The target is Hypoxic response protein 1 from Eubacteriales.

Target sequence: MNVKDIMTSNVVTLKAEDSIEKAAQCMKRYDIGSVPVCSENKVVGIVTDRDIALRSVSQGKNVKNQTVREIMSSNPVVVQSNTDINKASSLMSERQIRRLPVVEGNNIVGMVSLGDIAVQPKLQNEAGDALSDISEPASPTL

Starting minibinder sequence: GIEEVLEEAKRAFEEALKDPNVKTRDLDIIFKNAILTAEKKGLYTRELFFRAFELFVEYMDKHKAR

Backbone model:
Amino acid sequence: MNVKDIMTSNVVTLKAEDSIEKAAQCMKRYDIGSVPVCSENKVVGIVTDRDIALRSVSQGKNVKNQTVREIMSSNPVVVQSNTDINKASSLMSERQIRRLPVVEGNNIVGMVSLGDIAVQPKLQNEAGDALSDISEPASPTL
Amino acid sequence: GIEEVLEEAKRAFEEALKDPNVKTRDLDIIFKNAILTAEKKGLYTRELFFRAFELFVEYMDKHKAR
């Protein structure tokens, strides 16, 4: 089972020149904590709610004048659409990531979440076999 | 919990706007401090972020309207 079989294909994205206010509004509208930042369909970064809160303060600028480029993570972790879901799950666990952009080549085609993988029968069987390793979703702040 | 953090942030915004010399940076600092306080207390959630950000935008708008 590949990531493309379970991913969300209607991807919410931002542009690097979008304001951080637009980013926060986007996160609230879709109830998401991270949004890929794209240029010409290519993922160039990822921005999180924590990035907005902790990186947004600068003298002389406010939330409407700061851009996503100024606060985003510019080396985003992504997966290919043909990646096996067990490999994607392992990558999420290793990197402490709950949502990954899905690409074909360099073009964004979807998003996959740990929740999307967790509801699959294959992962439920593996979760039963490796229960000692999966006591909680990988979220050190919760 | 999070209600206390949000109420403290709201009070800080209100006090800041009593000063006619308050700057946008002062409001930014209040917002950041609310988030840092929540993290230190183990109370940071997406709900807290959205509500604190809405307060911040509300008081930033009030500041600019003066």

All structures and outcomes here are computed rather than measured, with each swap judged from its predicted interface.

## Round 1: I29W

Binder I29, in helix 2, only grazes target V57. With I29W, predicted affinity is essentially unchanged, and the starting design remains the incumbent. The tryptophan finds no lasting partner on the target, which suggests that extra bulk at this edge of the interface has little to rest against.

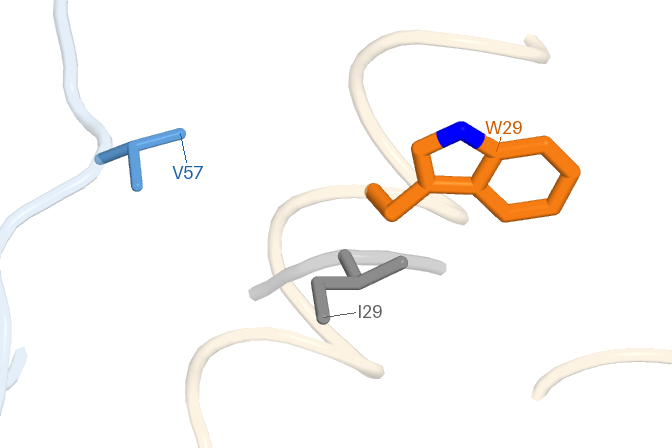
I29W near target V57, with the old side chain in gray, the new one in orange and the target residue in blue. The close-ups each come from a single predicted structure, whose polar contacts are dashed; the discussion ignores those that don't recur across predictions.

## Round 2: K32I

K32I replaces a helix 2 lysine that lies against target V57. The variant scores below the incumbent and is dropped. It cannot be placed reliably on the target, so its contacts are unknown. Isoleucine might seem a natural partner for valine, but it may lack the reach, flexibility or charge that this position needs.

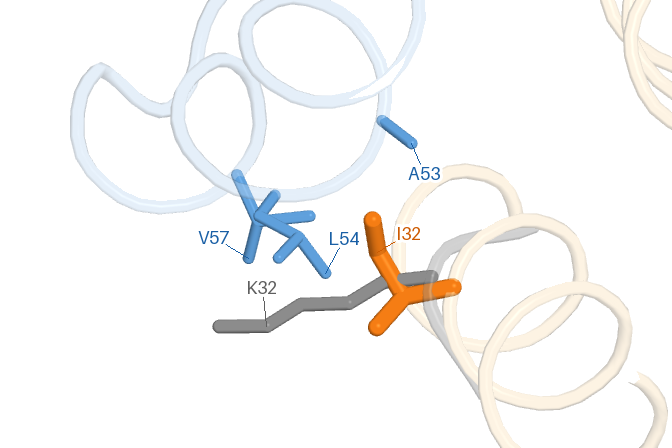
K32I beside target A53, L54 and V57.

## Round 3: I35L

One turn along helix 2, binder I35 rests on target A53, and I35L exchanges it for its isomer. Predicted affinity decreases, so isoleucine stays. No dependable model of the complex emerges. Since the two side chains share their size and hydrophobic character, the position of the branch is the likely difference that matters.

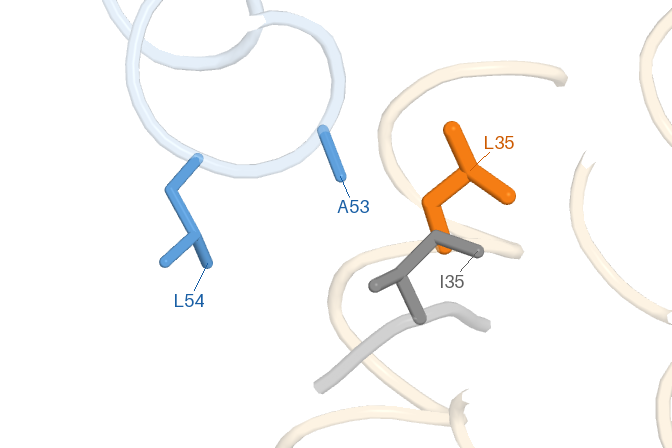
I35L with target A53 and L54.

## Round 4: F50R

In helix 3, binder F50 lies across target M27 and K28. F50R scores level with the incumbent and is not carried forward. The arginine still leans on target K28, hydrogen bonds to the backbone of M27 and I32, and forms a salt bridge with D31. Elsewhere, binder E39 gains packing against target R50. The polar contacts may roughly repay the loss of the aromatic ring.

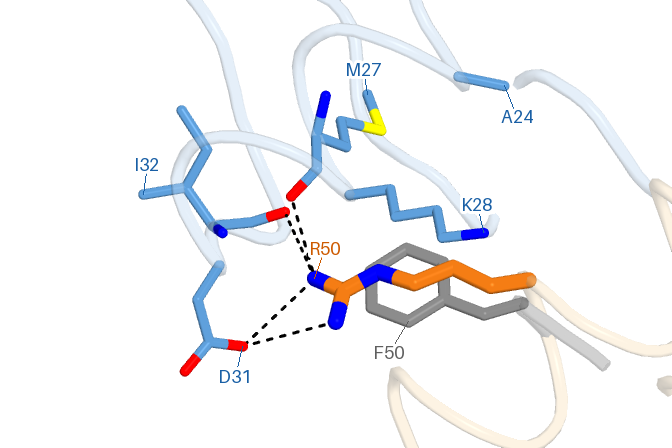
F50R among target M27, K28, D31 and I32.

## Round 5: K64E

K64E reverses the charge of binder K64, which sits at the end of helix 3 and just brushes target N62. Predicted affinity increases, and this variant becomes the incumbent. The glutamate hydrogen bonds to target N62, while binder E39 gains packing against target R50. The swap may help the end of the helix settle, though a new hydrogen bond that accompanies a gain need not be its cause.

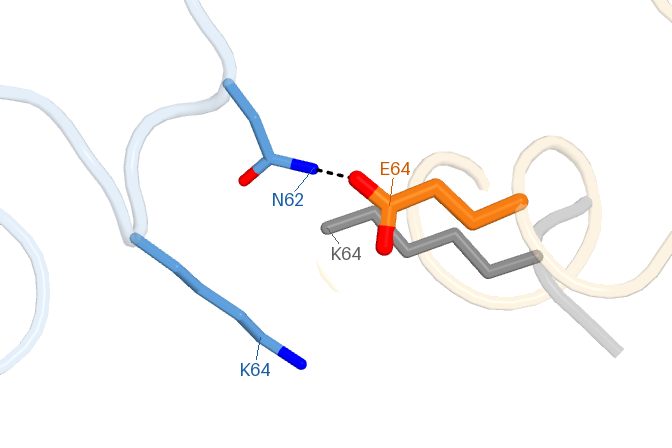
Binder swap K64E beside target N62 and the target's own K64.

## Round 6: F56L

Binder F56, in helix 3, presses against target V63, and F56L makes it smaller and aliphatic. The variant outperforms the incumbent in silico by a wide margin and takes its place.

The leucine itself hardly reaches target V63. However, binder M60 now packs against that valine, binder F53 reaches target I20, and binder R25 meets target G60. Packing is lost between binder E39 and target R50, and between binder F49 and target A24. A plausible reading is that the bulky ring keeps its neighbours from seating well, so a smaller residue helps despite making less contact itself.

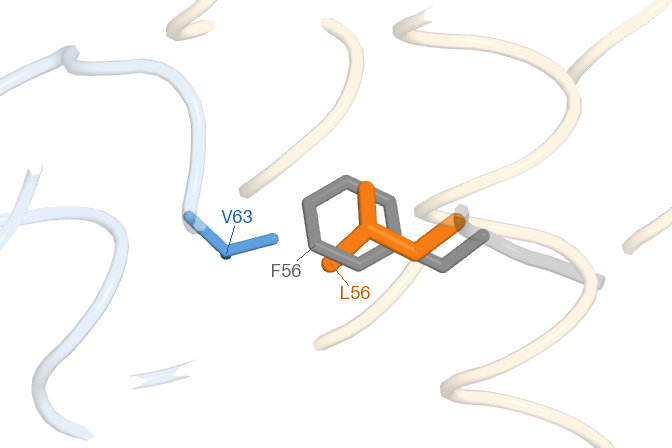
F56L next to target V63.

## Round 7: D28L

Binder D28, in helix 2, sits against target V57. D28L scores above the incumbent and is kept, joining K64E and F56L. The leucine spreads over target S56, V57 and G60. Binder K32 and E39 regain packing against target V57 and R50, respectively, while binder F53 leaves target I20. A short, charged side chain is costly to shield from water against a valine, and relief of that cost probably contributes.

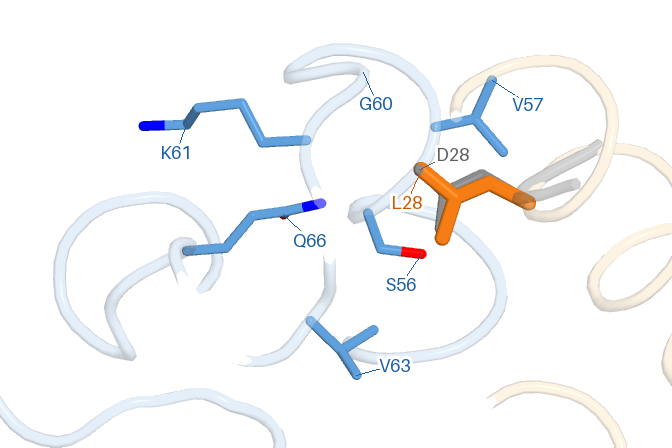
D28L with target S56, V57, G60 and nearby loop residues.

## Round 8: R25W

Early in helix 2, binder R25 hydrogen bonds to the backbone of target V57 and S58 and rests on G60. With R25W, predicted affinity decreases sharply, and the swap is rejected. Tryptophan covers the same target residues but makes none of those hydrogen bonds. The end of a helix exposes backbone carbonyls, and arginine probably satisfies them in a way that packing alone cannot replace.

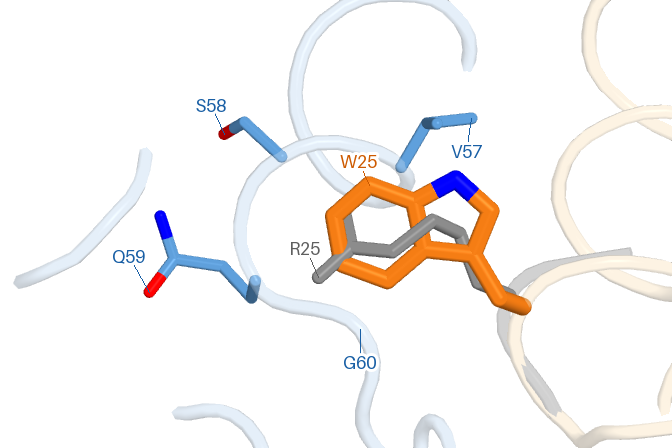
R25W against target V57, S58, Q59 and G60.

## Round 9: E54H

E54H alters a helix 3 glutamate that forms a salt bridge with target K28. The two designs perform alike in silico, so the incumbent stands. Histidine makes no persistent contact with the target. The salt bridge therefore seems to contribute little, as is common for ion pairs that compete with water.

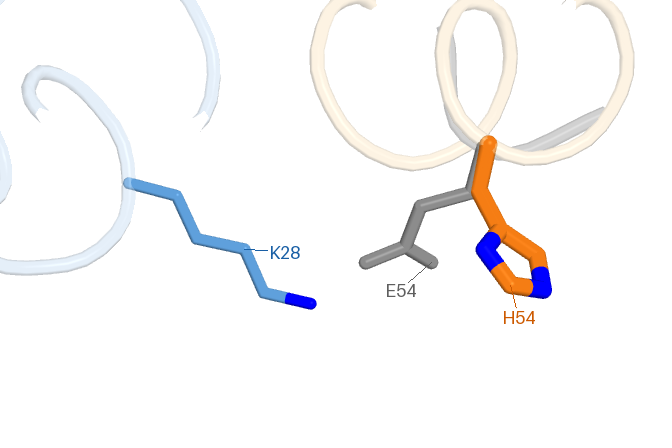
E54H near target K28.

## Round 10: E64R

Binder E64 hydrogen bonds to target N62, and E64R returns a positive charge to this position. Predicted affinity holds steady, and glutamate is retained. The arginine has no stable target partner. Neither the hydrogen bond nor the negative charge thus appears essential, and the contacts leave glutamate's advantage over lysine in round 5 unexplained.

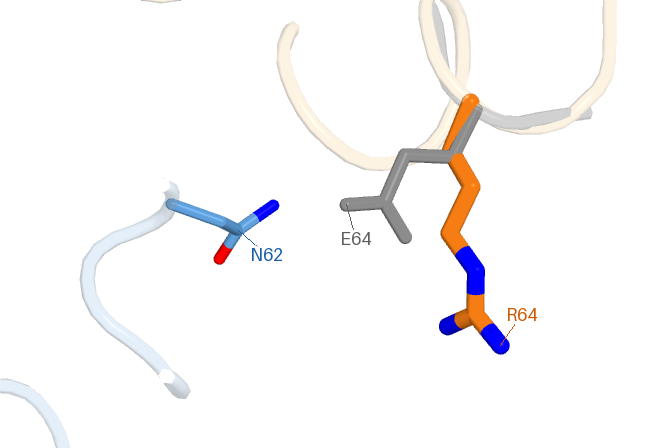
E64R near target N62.

## Round 11: K32M

In the incumbent, binder K32 lies along target L54 and V57. K32M, which offers a similar length without the charge, underperforms in silico and is set aside. Methionine keeps that packing and adds target A53, so lost contact does not account for the result. Taken with K32I, this hints that lysine's charged tip matters, even without a visible salt bridge.

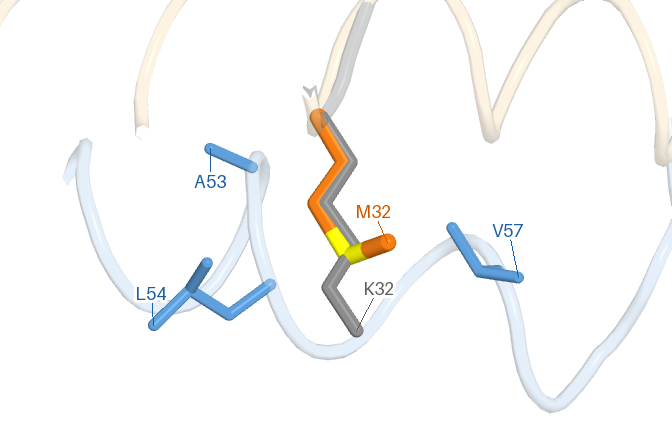
K32M alongside target A53, L54 and V57.

## Round 12: L28R

L28R puts a long, charged side chain where binder L28 covers target S56, V57 and G60. It scores about even with the incumbent, which keeps its leucine.

The arginine reaches into the target loop, hydrogen bonding to Q66 and the backbone of K61 and packing against V63. Binder T24 gains contact with target G60 and N62, and binder R25 packs against target S58 but loses its hydrogen bond to V57. Binder F31 and K32 lose target I52 and V57, respectively. These changes apparently cancel. Leucine and arginine both offer more hydrocarbon than aspartate and no negative charge, which may be why either serves.

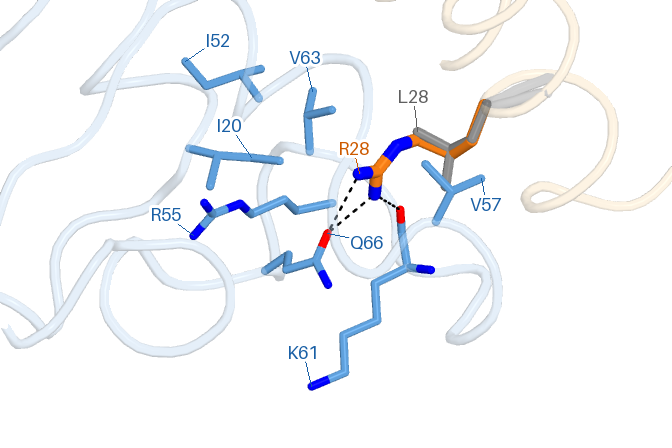
L28R with target residues including V57, K61, V63 and Q66.

## Round 13: M60Q

Binder M60, in helix 3, nestles against target N62 and V63. M60Q leaves predicted affinity much as it is and is not adopted. Glutamine stays against target N62 and hydrogen bonds to it and to the backbone of V63, while binder E39 loses its packing with target R50. This stretch of target loop seems to accept polar and nonpolar partners about equally.

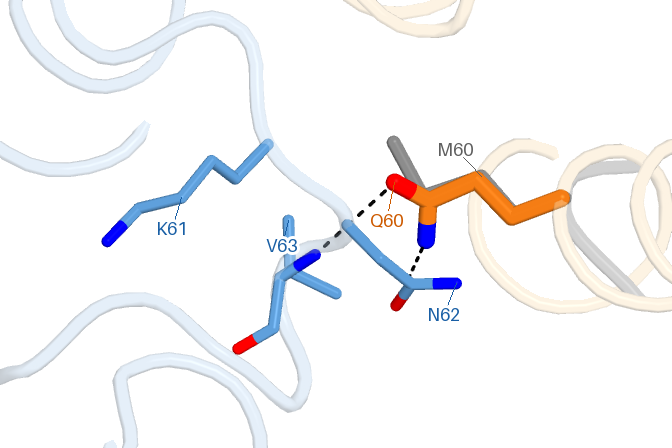
M60Q beside target K61, N62 and V63.

## Round 14: F49H

Binder F49, in helix 3, contacts target A24, D49 and I52. F49H scores far below the incumbent and is discarded. The prediction gives no trustworthy bound arrangement from which to read contacts. Histidine is smaller and more polar than phenylalanine, and it probably pays a penalty for burying its ring nitrogens in a largely nonpolar site.

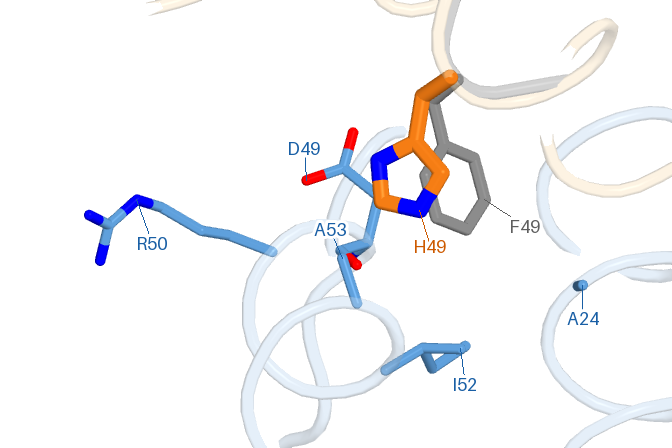
F49H laid onto the incumbent's pose, with target A24, D49, R50, I52 and A53.

## Round 15: F53L

One turn further on, binder F53 spans target E21, A24, I52 and V63. F53L brings a large decrease in predicted affinity, so phenylalanine stays. Leucine touches only target A24, suggesting that the ring's breadth is needed to bridge the target's helices and loop. The same exchange is favorable at binder position 56, a reminder that a swap's effect depends on its surroundings.

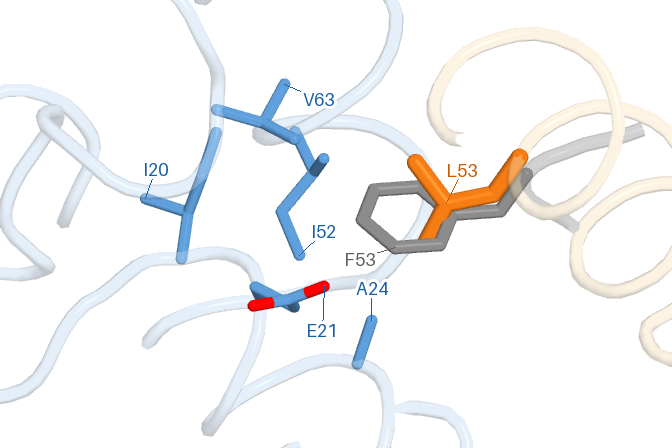
F53L among target I20, E21, A24, I52 and V63.

## Round 16: F53I

F53I places a beta-branched side chain where the same ring meets target E21, A24, I52 and V63. The variant underperforms in silico, and the incumbent is unchanged. Isoleucine also retains only target A24, and binder M60 loses target V63. Insufficient reach is again the likely cause, though the contacts do not explain why the penalty is milder than with leucine.

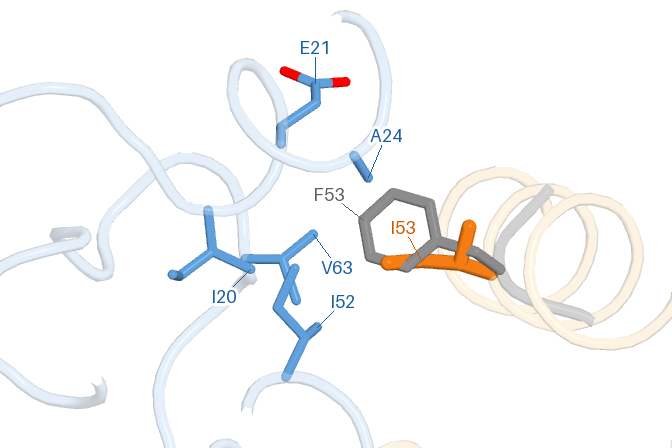
F53I among target I20, E21, A24, I52 and V63.

## Round 17: R25A

R25A trims the binder arginine that hydrogen bonds to the backbone of target V57 and S58 and lies on G60. Predicted affinity decreases, and arginine is kept. Alanine only skims target V57 and G60. With both a small and a large replacement falling short, the backbone hydrogen bonds look like the valuable feature, and tryptophan's bulk may impose a further cost.

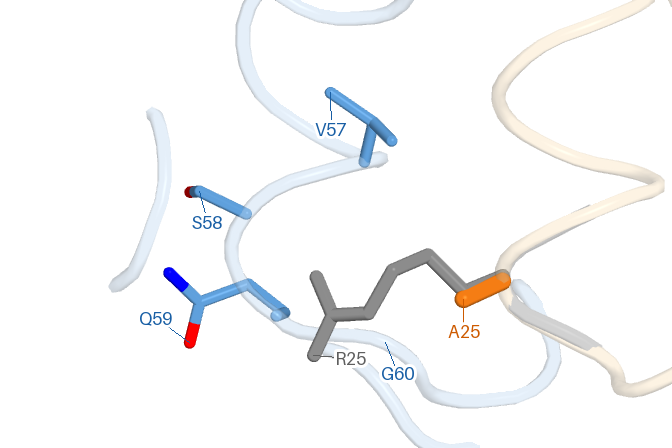
R25A near target V57, S58, Q59 and G60.

## Round 18: K32E

K32E reverses the charge of the binder lysine lying on target L54 and V57. It scores below the incumbent and is not retained. Glutamate keeps only target V57, and packing is also lost between binder F31 and target I52 and between binder E39 and target R50. Every replacement tried here removes the positive charge, so lysine's combination of a long stem and a cationic tip is probably what suits the site.

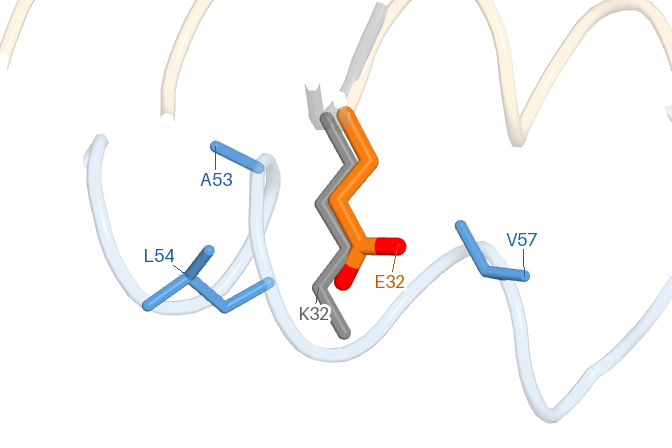
K32E beside target A53, L54 and V57.

## What the target wants from a binder

The best design in the series carries D28L, F56L and K64E. It scores far above the starting design, and its interface is predicted with confidence.

Final sequence: GIEEVLEEAKRAFEEALKDPNVKTRDLLIIFKNAILTAEKKGLYTRELFFRAFELLVEYMDKHEAR

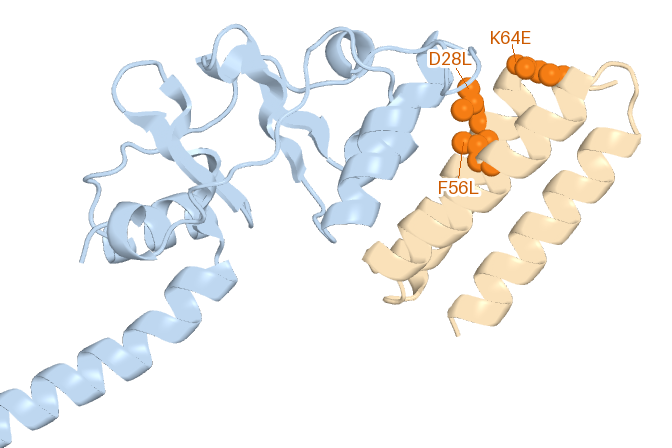
The final complex, with the target in pale blue, the binder in pale orange and the side chains changed by D28L, F56L and K64E as orange spheres.

The predictions favor phenylalanines at binder positions 49 and 53, covering the nonpolar surface around target A24 and I52. Nearby, binder position 56 does much better with leucine than with phenylalanine, probably because it leaves room for its neighbours.

On binder helix 2, they favor arginine at 25 to hydrogen bond with the backbone of target V57 and S58, and leucine or arginine over aspartate at 28. Lysine is preferred at binder position 32, across target L54 and V57, and isoleucine at 35, against target A53.

Binder positions 29, 50, 54 and 60 each tolerate the alternative tried, and 64 accepts glutamate or arginine. Binder E39, Y44, R46 and D61 make polar contacts with target R50, D49, D31 and K64, respectively, but their importance is untested.

For predicted affinity, the changes to avoid are a smaller, polar ring at binder position 49, an aliphatic residue at 53, loss of the arginine at 25 or the lysine at 32, and altered branching at 35.